Substitution by substitution: an antibody Fv against Staufen homolog 2

The target is a DRBM domain of human double-stranded RNA-binding protein Staufen homolog 2.

Target sequence: SEISLVFEIALKRNMPVSFEVIKESGPPHMKSFVTRVSVGEFSAEGEGNSKKLSKKRAATTVLQELKK

Starting Fv, with heavy and light chains each numbered sequentially: VH: QVQLQQSGPRLVRPSQTLSLTCAISGDSIDASFVAWSWIRQSPSRGLEWLGRTLVSFGGSNYYAVSVKSRITVNPDTSRNQFTLQLNSVTPEDTALYYCARLSFVGSSSIVFDYWGQGTLVTVSS VL: QSALTQPASVSGSPGQSITISCTGTSSDVGRGGNLSWYQQHPDKAPKVLLYDVSKRLSGVSSRFSGSKSGNTASLTISGLQAEDQADYHCSSTDKSGDWVFGGGTKLTVL

Every structure here is a computational prediction, and every outcome is calculated from the modelled interface rather than measured.

The first candidate is light G97N, at a CDR-L3 glycine whose backbone hydrogen-bonds to target N14. Is this a neutral change as far as predicted binding goes?

Result: No, it is predicted to be beneficial, and this candidate becomes the incumbent, the design to build on and to beat. The asparagine makes the same backbone bond, so the contacts don't explain the gain. One possibility is that replacing a flexible glycine steadies the loop.

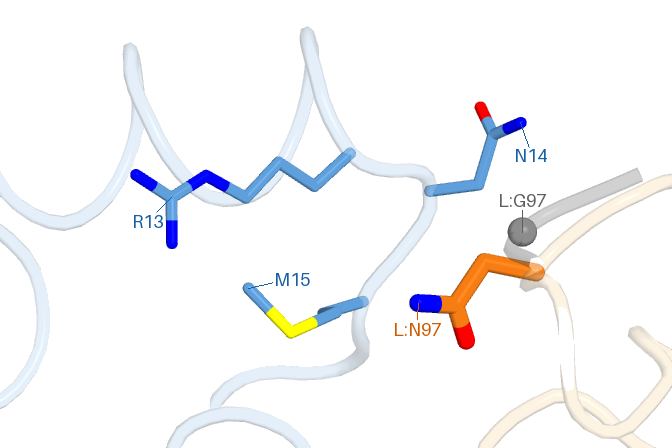
Light G97N beside target R13, N14 and M15, with the old residue in gray, the new one in orange and the target's residues in blue. These views use one predicted model apiece and draw its polar contacts as dashes; a bond that most other predictions lack is treated as absent in the text.

Heavy L54, in CDR-H2, rests against target K12. Does heavy L54E improve or worsen modelled binding?

Result: Neither; it looks neutral, and the incumbent stays. The glutamate forms a salt bridge with target K12 and touches L11, while elsewhere light W99 loses its hydrogen bond to target N14. The new charge pair may only just repay the cost of pulling both groups away from water.

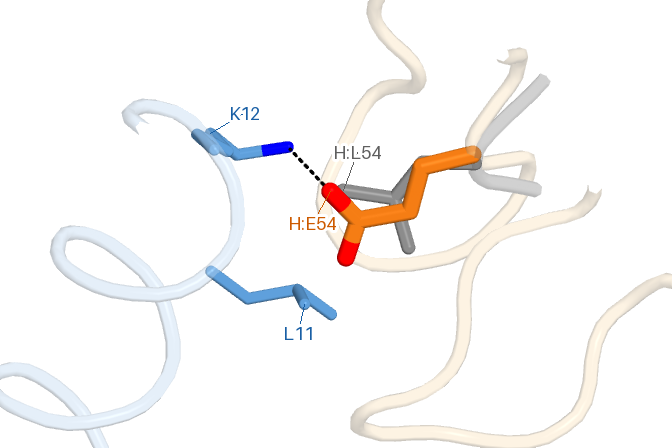
Heavy L54E with target L11 and K12.

The next candidate pairs heavy F33G with heavy F57L. Heavy F33, in CDR-H1, lies against target S4 and F7, while heavy F57, in CDR-H2, touches target E8 and hydrogen-bonds through its backbone to K12. Would the pair be a step backward?

Result: Yes, predicted binding worsens greatly, and both are dropped. The binder shifts on the target. Heavy L57 meets target E8, I9 and K12, but heavy G33 offers only a backbone bond to E8, and heavy F104 comes away from target A10 and L11. Removing two rings probably leaves this helix poorly supported, though neither substitution can be blamed alone.

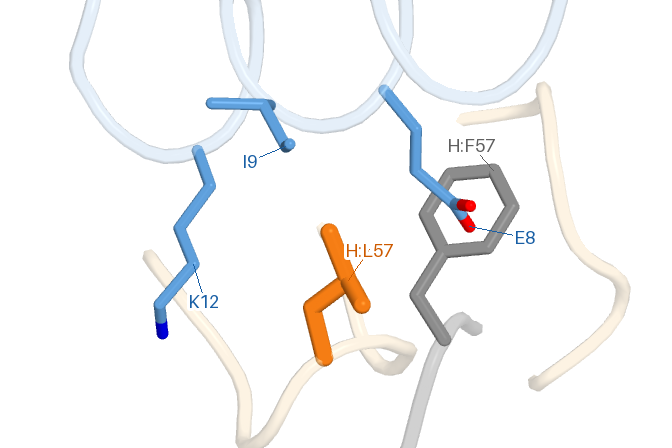
Heavy F57L with target E8, I9 and K12.

Heavy R52, in CDR-H2, hydrogen-bonds to the backbone of target K12. Is the heavy R52Y variant worth synthesizing if the goal is tighter binding?

Result: No, it is expected to bind far worse, so the arginine stays. The binder can no longer be placed reliably on the target. Arginine is a long, flexible donor, well suited to the free carbonyls near the end of a helix, and a rigid tyrosine may neither reach that spot nor fit.

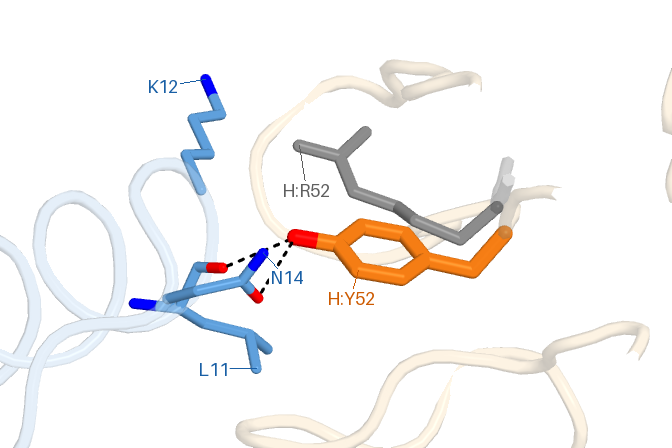
Heavy R52Y with target L11, K12 and N14.

Now heavy F33Y comes with light N34M, N97H and W99S. Heavy F33 touches target S4 and F7. All three light residues hydrogen-bond with target N14, and light N34, in CDR-L1, also touches target P16. Is this set neutral for predicted binding?

Result: Yes, about neutral, and the incumbent holds. Heavy Y33 stays on target F7. Light M34 gives up its hydrogen bond but lies against target M15, P16 and G40. Light H97 and S99 both still bond to target N14, and the histidine also reaches target R13. Gains and losses may be cancelling out.

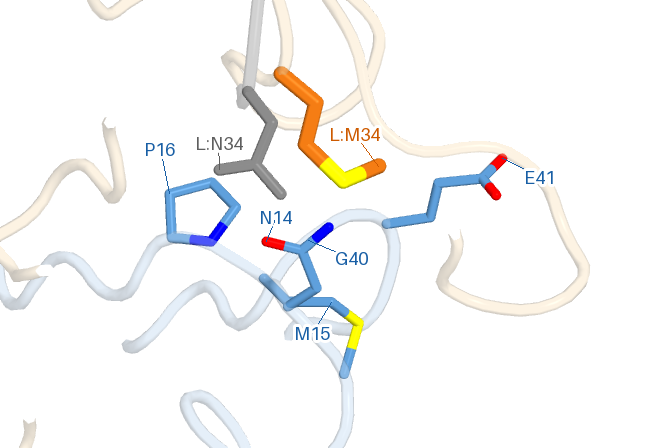
Light N34M near target N14, M15, P16 and G40, with the old binder overlaid on the new pose.

Another candidate combines heavy F33G, at the ring that covers target S4 and F7, with light N97G, at the residue whose backbone bonds to target N14. Does the pair help or hurt in the prediction?

Result: It hurts predicted binding and is set aside. Heavy G33 merely grazes target L11. Light G97 keeps its backbone bond, though light W99 loses its own bond to target N14. The missing ring plausibly costs something, but this candidate also undoes the earlier gain at light 97, which could account for the drop.

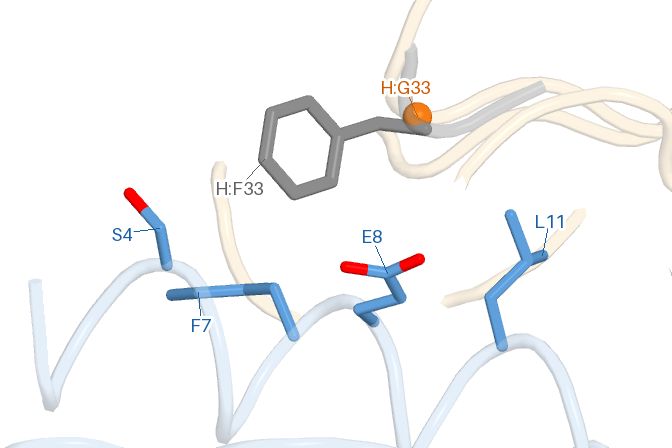
Heavy F33G with target S4, F7, E8 and L11.

Heavy F33L replaces that same ring over target S4 and F7, this time alongside heavy S107M, at a CDR-H3 serine that only brushes target F7 and V17. Would this set the binder back?

Result: No, in the model it is more like standing still, and neither is kept. Heavy L33 contacts target F7 and E8, and heavy M107 also settles against F7. This suggests that an aliphatic side chain can stand in for the ring at heavy 33, at least with the methionine present.

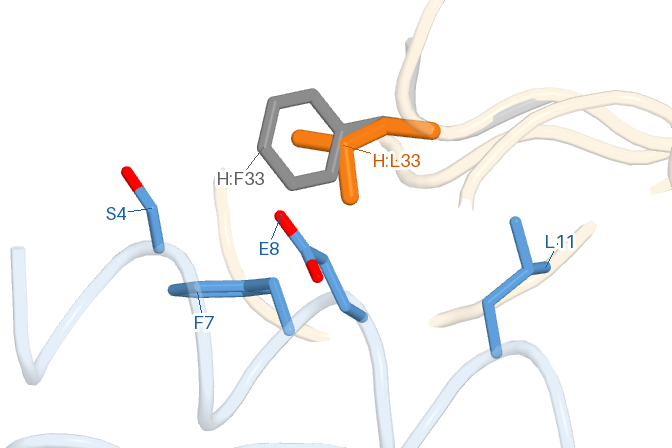
Heavy F33L with target S4, F7, E8 and L11.

Heavy F104, in CDR-H3, sits on a hydrophobic patch formed by target F7, A10, L11 and V17. Is heavy F104V worth making in pursuit of tighter binding?

Result: Probably not; predicted binding looks unchanged, and the phenylalanine stays. The valine reaches only target F7, and the binder shifts, losing hydrogen bonds to the backbone of target V17 and N14. Meanwhile heavy F33 picks up target L11 and heavy F57 leans on target K12, which may compensate. A residue with many contacts is not necessarily irreplaceable.

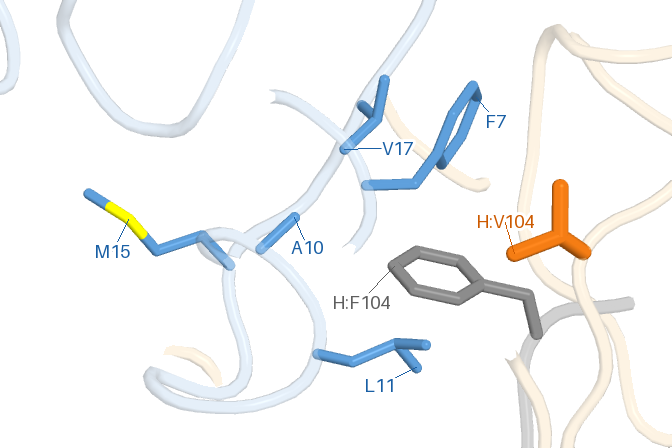
Heavy F104V with target F7, A10, L11, M15 and V17.

Heavy S60W and I110Y arrive together. The CDR-H2 serine touches target K12, and the CDR-H3 isoleucine nestles against target L11, N14 and M15. Is this a neutral change?

Result: No, it is predicted to be highly detrimental, and it is discarded. No dependable bound arrangement emerges, so there are no new contacts to read. Both substitutions put large rings where smaller residues already meet the target, making crowding a reasonable guess at either site.

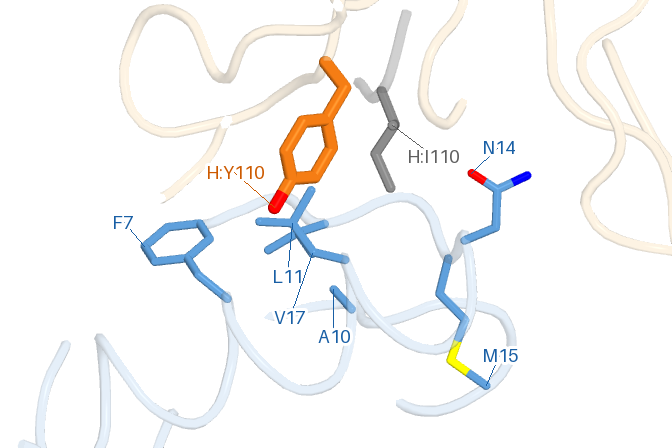
Heavy I110Y with target residues including L11, N14 and M15.

Light R31, in CDR-L1, forms a salt bridge with target E41, and the backbone of light N97 bonds to target N14. Do light R31G and N97G together improve or worsen computed binding?

Result: They worsen it, and the incumbent remains. Light G31 has no lasting contact with the target, while light G97 retains the backbone bond. Losing the charge pair may matter, but the return to glycine at light 97 again prevents a clean attribution.

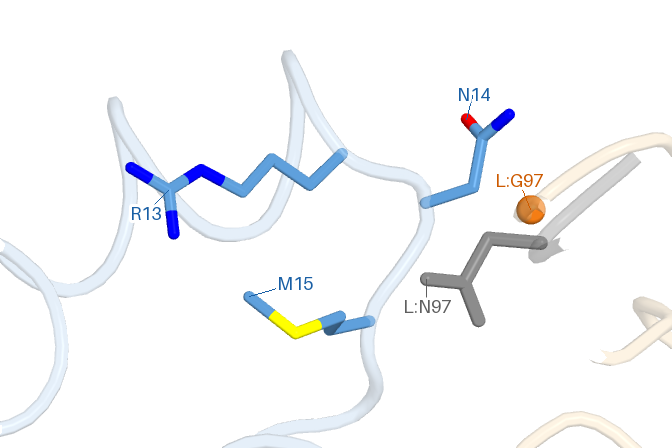
Light N97G with target R13, N14 and M15.

Heavy G58I and light G33L replace two glycines. The first, in CDR-H2, makes no consistent contact, and the second, in CDR-L1, just skims target P16. Would these be a step backward?

Result: No, they are a predicted step forward, and both enter the new incumbent. Light L33 lies against target P16 and G40, while heavy I58 still stays clear of the target. A leucine covering those loop residues is the more visible explanation, although the isoleucine could contribute by reshaping its own loop.

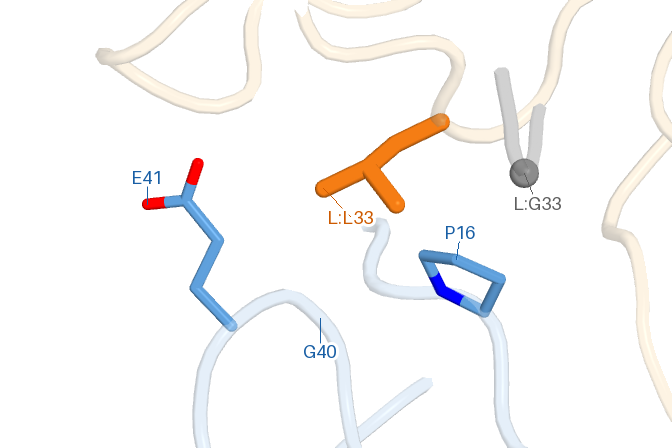
Light G33L with target P16, G40 and E41.

The next candidate carries heavy L102Q, F104L and S108I in CDR-H3, plus light R31Y. Heavy L102 touches target L11, heavy F104 covers the hydrophobic patch, and heavy S108 pairs backbone to backbone with target V17. Light R31 holds the salt bridge to target E41. Is this variant worth synthesizing?

Result: No, it is predicted to bind far worse, and nothing is kept. The model finds no convincing way to seat the binder. Altering three CDR-H3 contacts while removing a salt bridge may be too much at once, but the individual effects can't be separated.

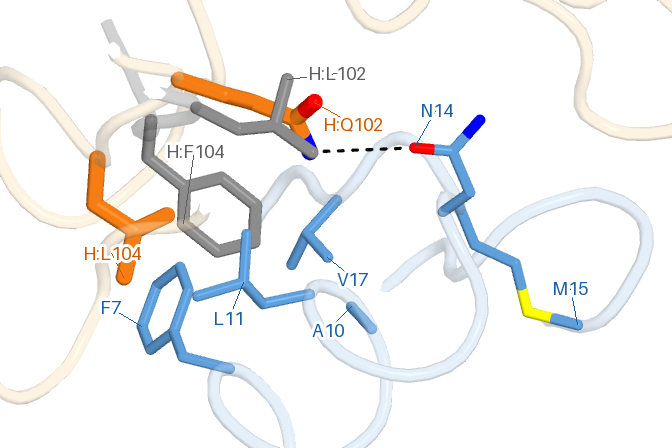
Heavy F104L and L102Q with target residues including F7, A10, L11 and V17.

Consider heavy F104Y and I110L with light R31I and N34P. Between them, the two heavy residues cover target F7, A10, L11, N14, M15 and V17. Light R31 pairs with target E41, and light N34 touches target P16 and bonds to the backbone of N14. Is the combination neutral?

Result: No, computed binding suffers badly, and the incumbent stands. The binder's position becomes too uncertain to assign contacts. Isoleucine cannot form a salt bridge, and proline cannot donate a hydrogen bond and may distort CDR-L1, though the heavy substitutions could be responsible too.

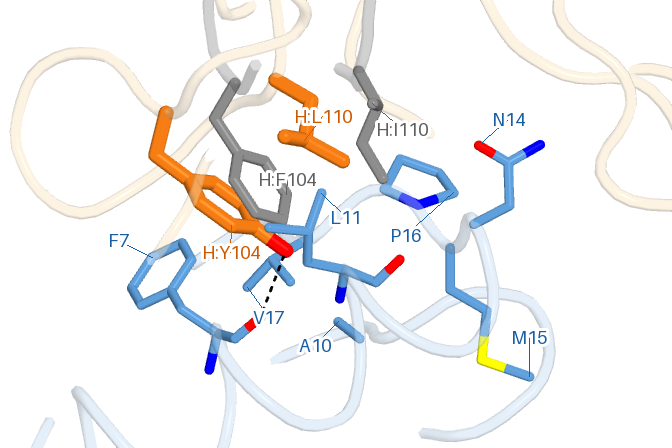
Heavy F104Y and I110L with target F7, A10, L11, N14, M15, P16 and V17.

Heavy F33M, S60D, L102A and S108T span all three heavy loops. In the incumbent, heavy F33 touches target S4, F7 and E8, heavy S60 meets target K12, heavy L102 meets target L11, and heavy S108 pairs with the backbone of target V17. Does this set improve or worsen modelled binding?

Result: It improves it slightly, and all four pass into the incumbent. The methionine, aspartate and threonine keep their predecessors' contacts, while heavy A102 now scarcely reaches target L11. Aspartate may suit the positive charge of target K12, and threonine may favor an extended backbone, but the contacts show no clear source for the small gain.

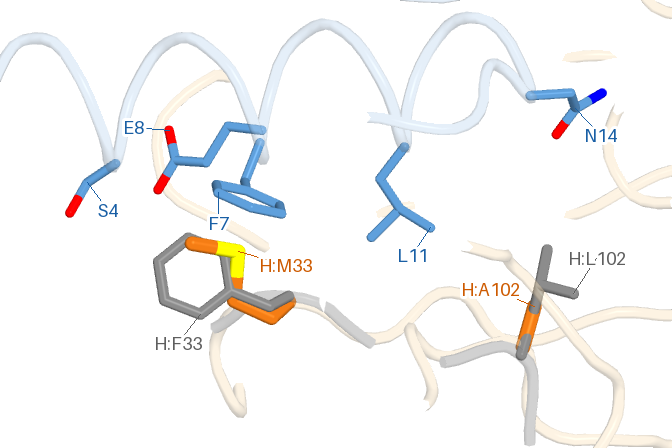
Heavy F33M and L102A with target S4, F7, E8, L11 and N14.

Heavy V34M and A35W in CDR-H1 come with heavy S109I and I110V in CDR-H3. Heavy A35 sits against target L11, which heavy V34 only brushes. Heavy S109 grazes target P16, and heavy I110 contacts target L11 and N14. Would this be a step backward?

Result: Yes, predicted binding falls sharply, and the incumbent is unchanged. The prediction yields no trustworthy complex. A tryptophan where an alanine already meets the target is a natural suspect for a clash, though it is not tested alone.

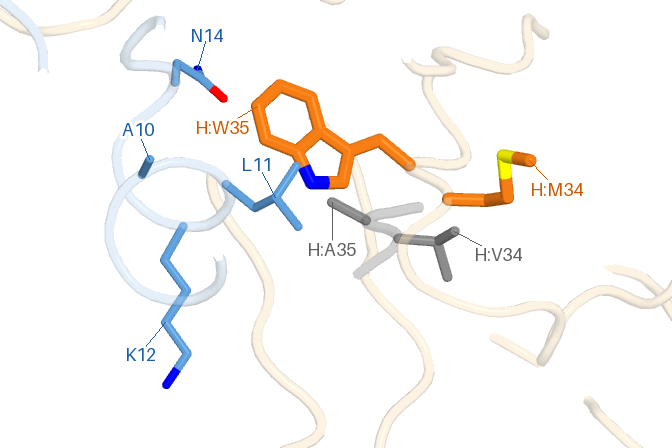
Heavy A35W and V34M with target A10, L11, K12 and N14.

The best design overall carries heavy F33M, G58I, S60D, L102A and S108T with light G33L and G97N. Its interface is modelled with confidence, and it is predicted to bind far better than the starting Fv.

Final sequence: VH: QVQLQQSGPRLVRPSQTLSLTCAISGDSIDASMVAWSWIRQSPSRGLEWLGRTLVSFIGDNYYAVSVKSRITVNPDTSRNQFTLQLNSVTPEDTALYYCARASFVGSTSIVFDYWGQGTLVTVSS VL: QSALTQPASVSGSPGQSITISCTGTSSDVGRGLNLSWYQQHPDKAPKVLLYDVSKRLSGVSSRFSGSKSGNTASLTISGLQAEDQADYHCSSTDKSNDWVFGGGTKLTVL

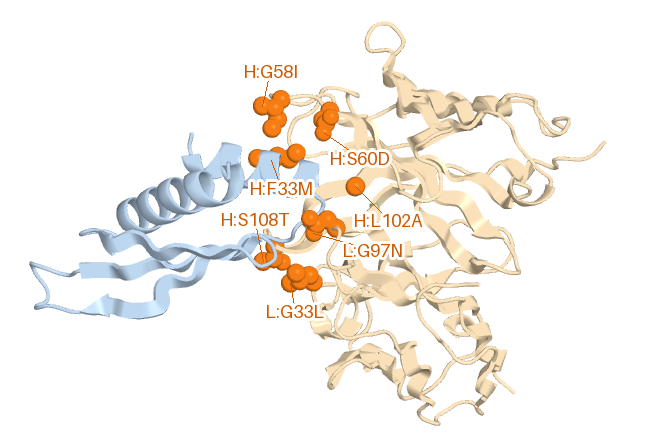
The whole final complex, with the target in pale blue, the binder in pale orange and the side chains that differ from the start as orange spheres.

So what does this target want? Along its helix from S4 to K12, the predictions favor hydrophobic cover, supplied by heavy M33, A35, L54, F57, F104 and I110. Heavy 33 accepts phenylalanine, tyrosine, leucine or methionine in the combinations tried, whereas both candidates with glycine there lose ground. Heavy 54 tolerates glutamate and heavy 104 tolerates valine, without benefit. The clearest single preference to preserve is arginine at heavy 52, bonded to the backbone of target K12. At heavy 108, either serine or threonine maintains the backbone pairing with target V17.

Around the target's loops, the predictions favor hydrogen-bonding partners for N14, with asparagine preferred over glycine at light 97. On evidence from combined substitutions only, they also favor a leucine at light 33 over target P16 and G40, and an arginine at light 31 facing target E41. They argue against adding large rings at close contacts such as heavy 35, 60 and 110. Every candidate that replaces heavy I110 fares far worse, always alongside other substitutions, so keeping that isoleucine is the cautious choice.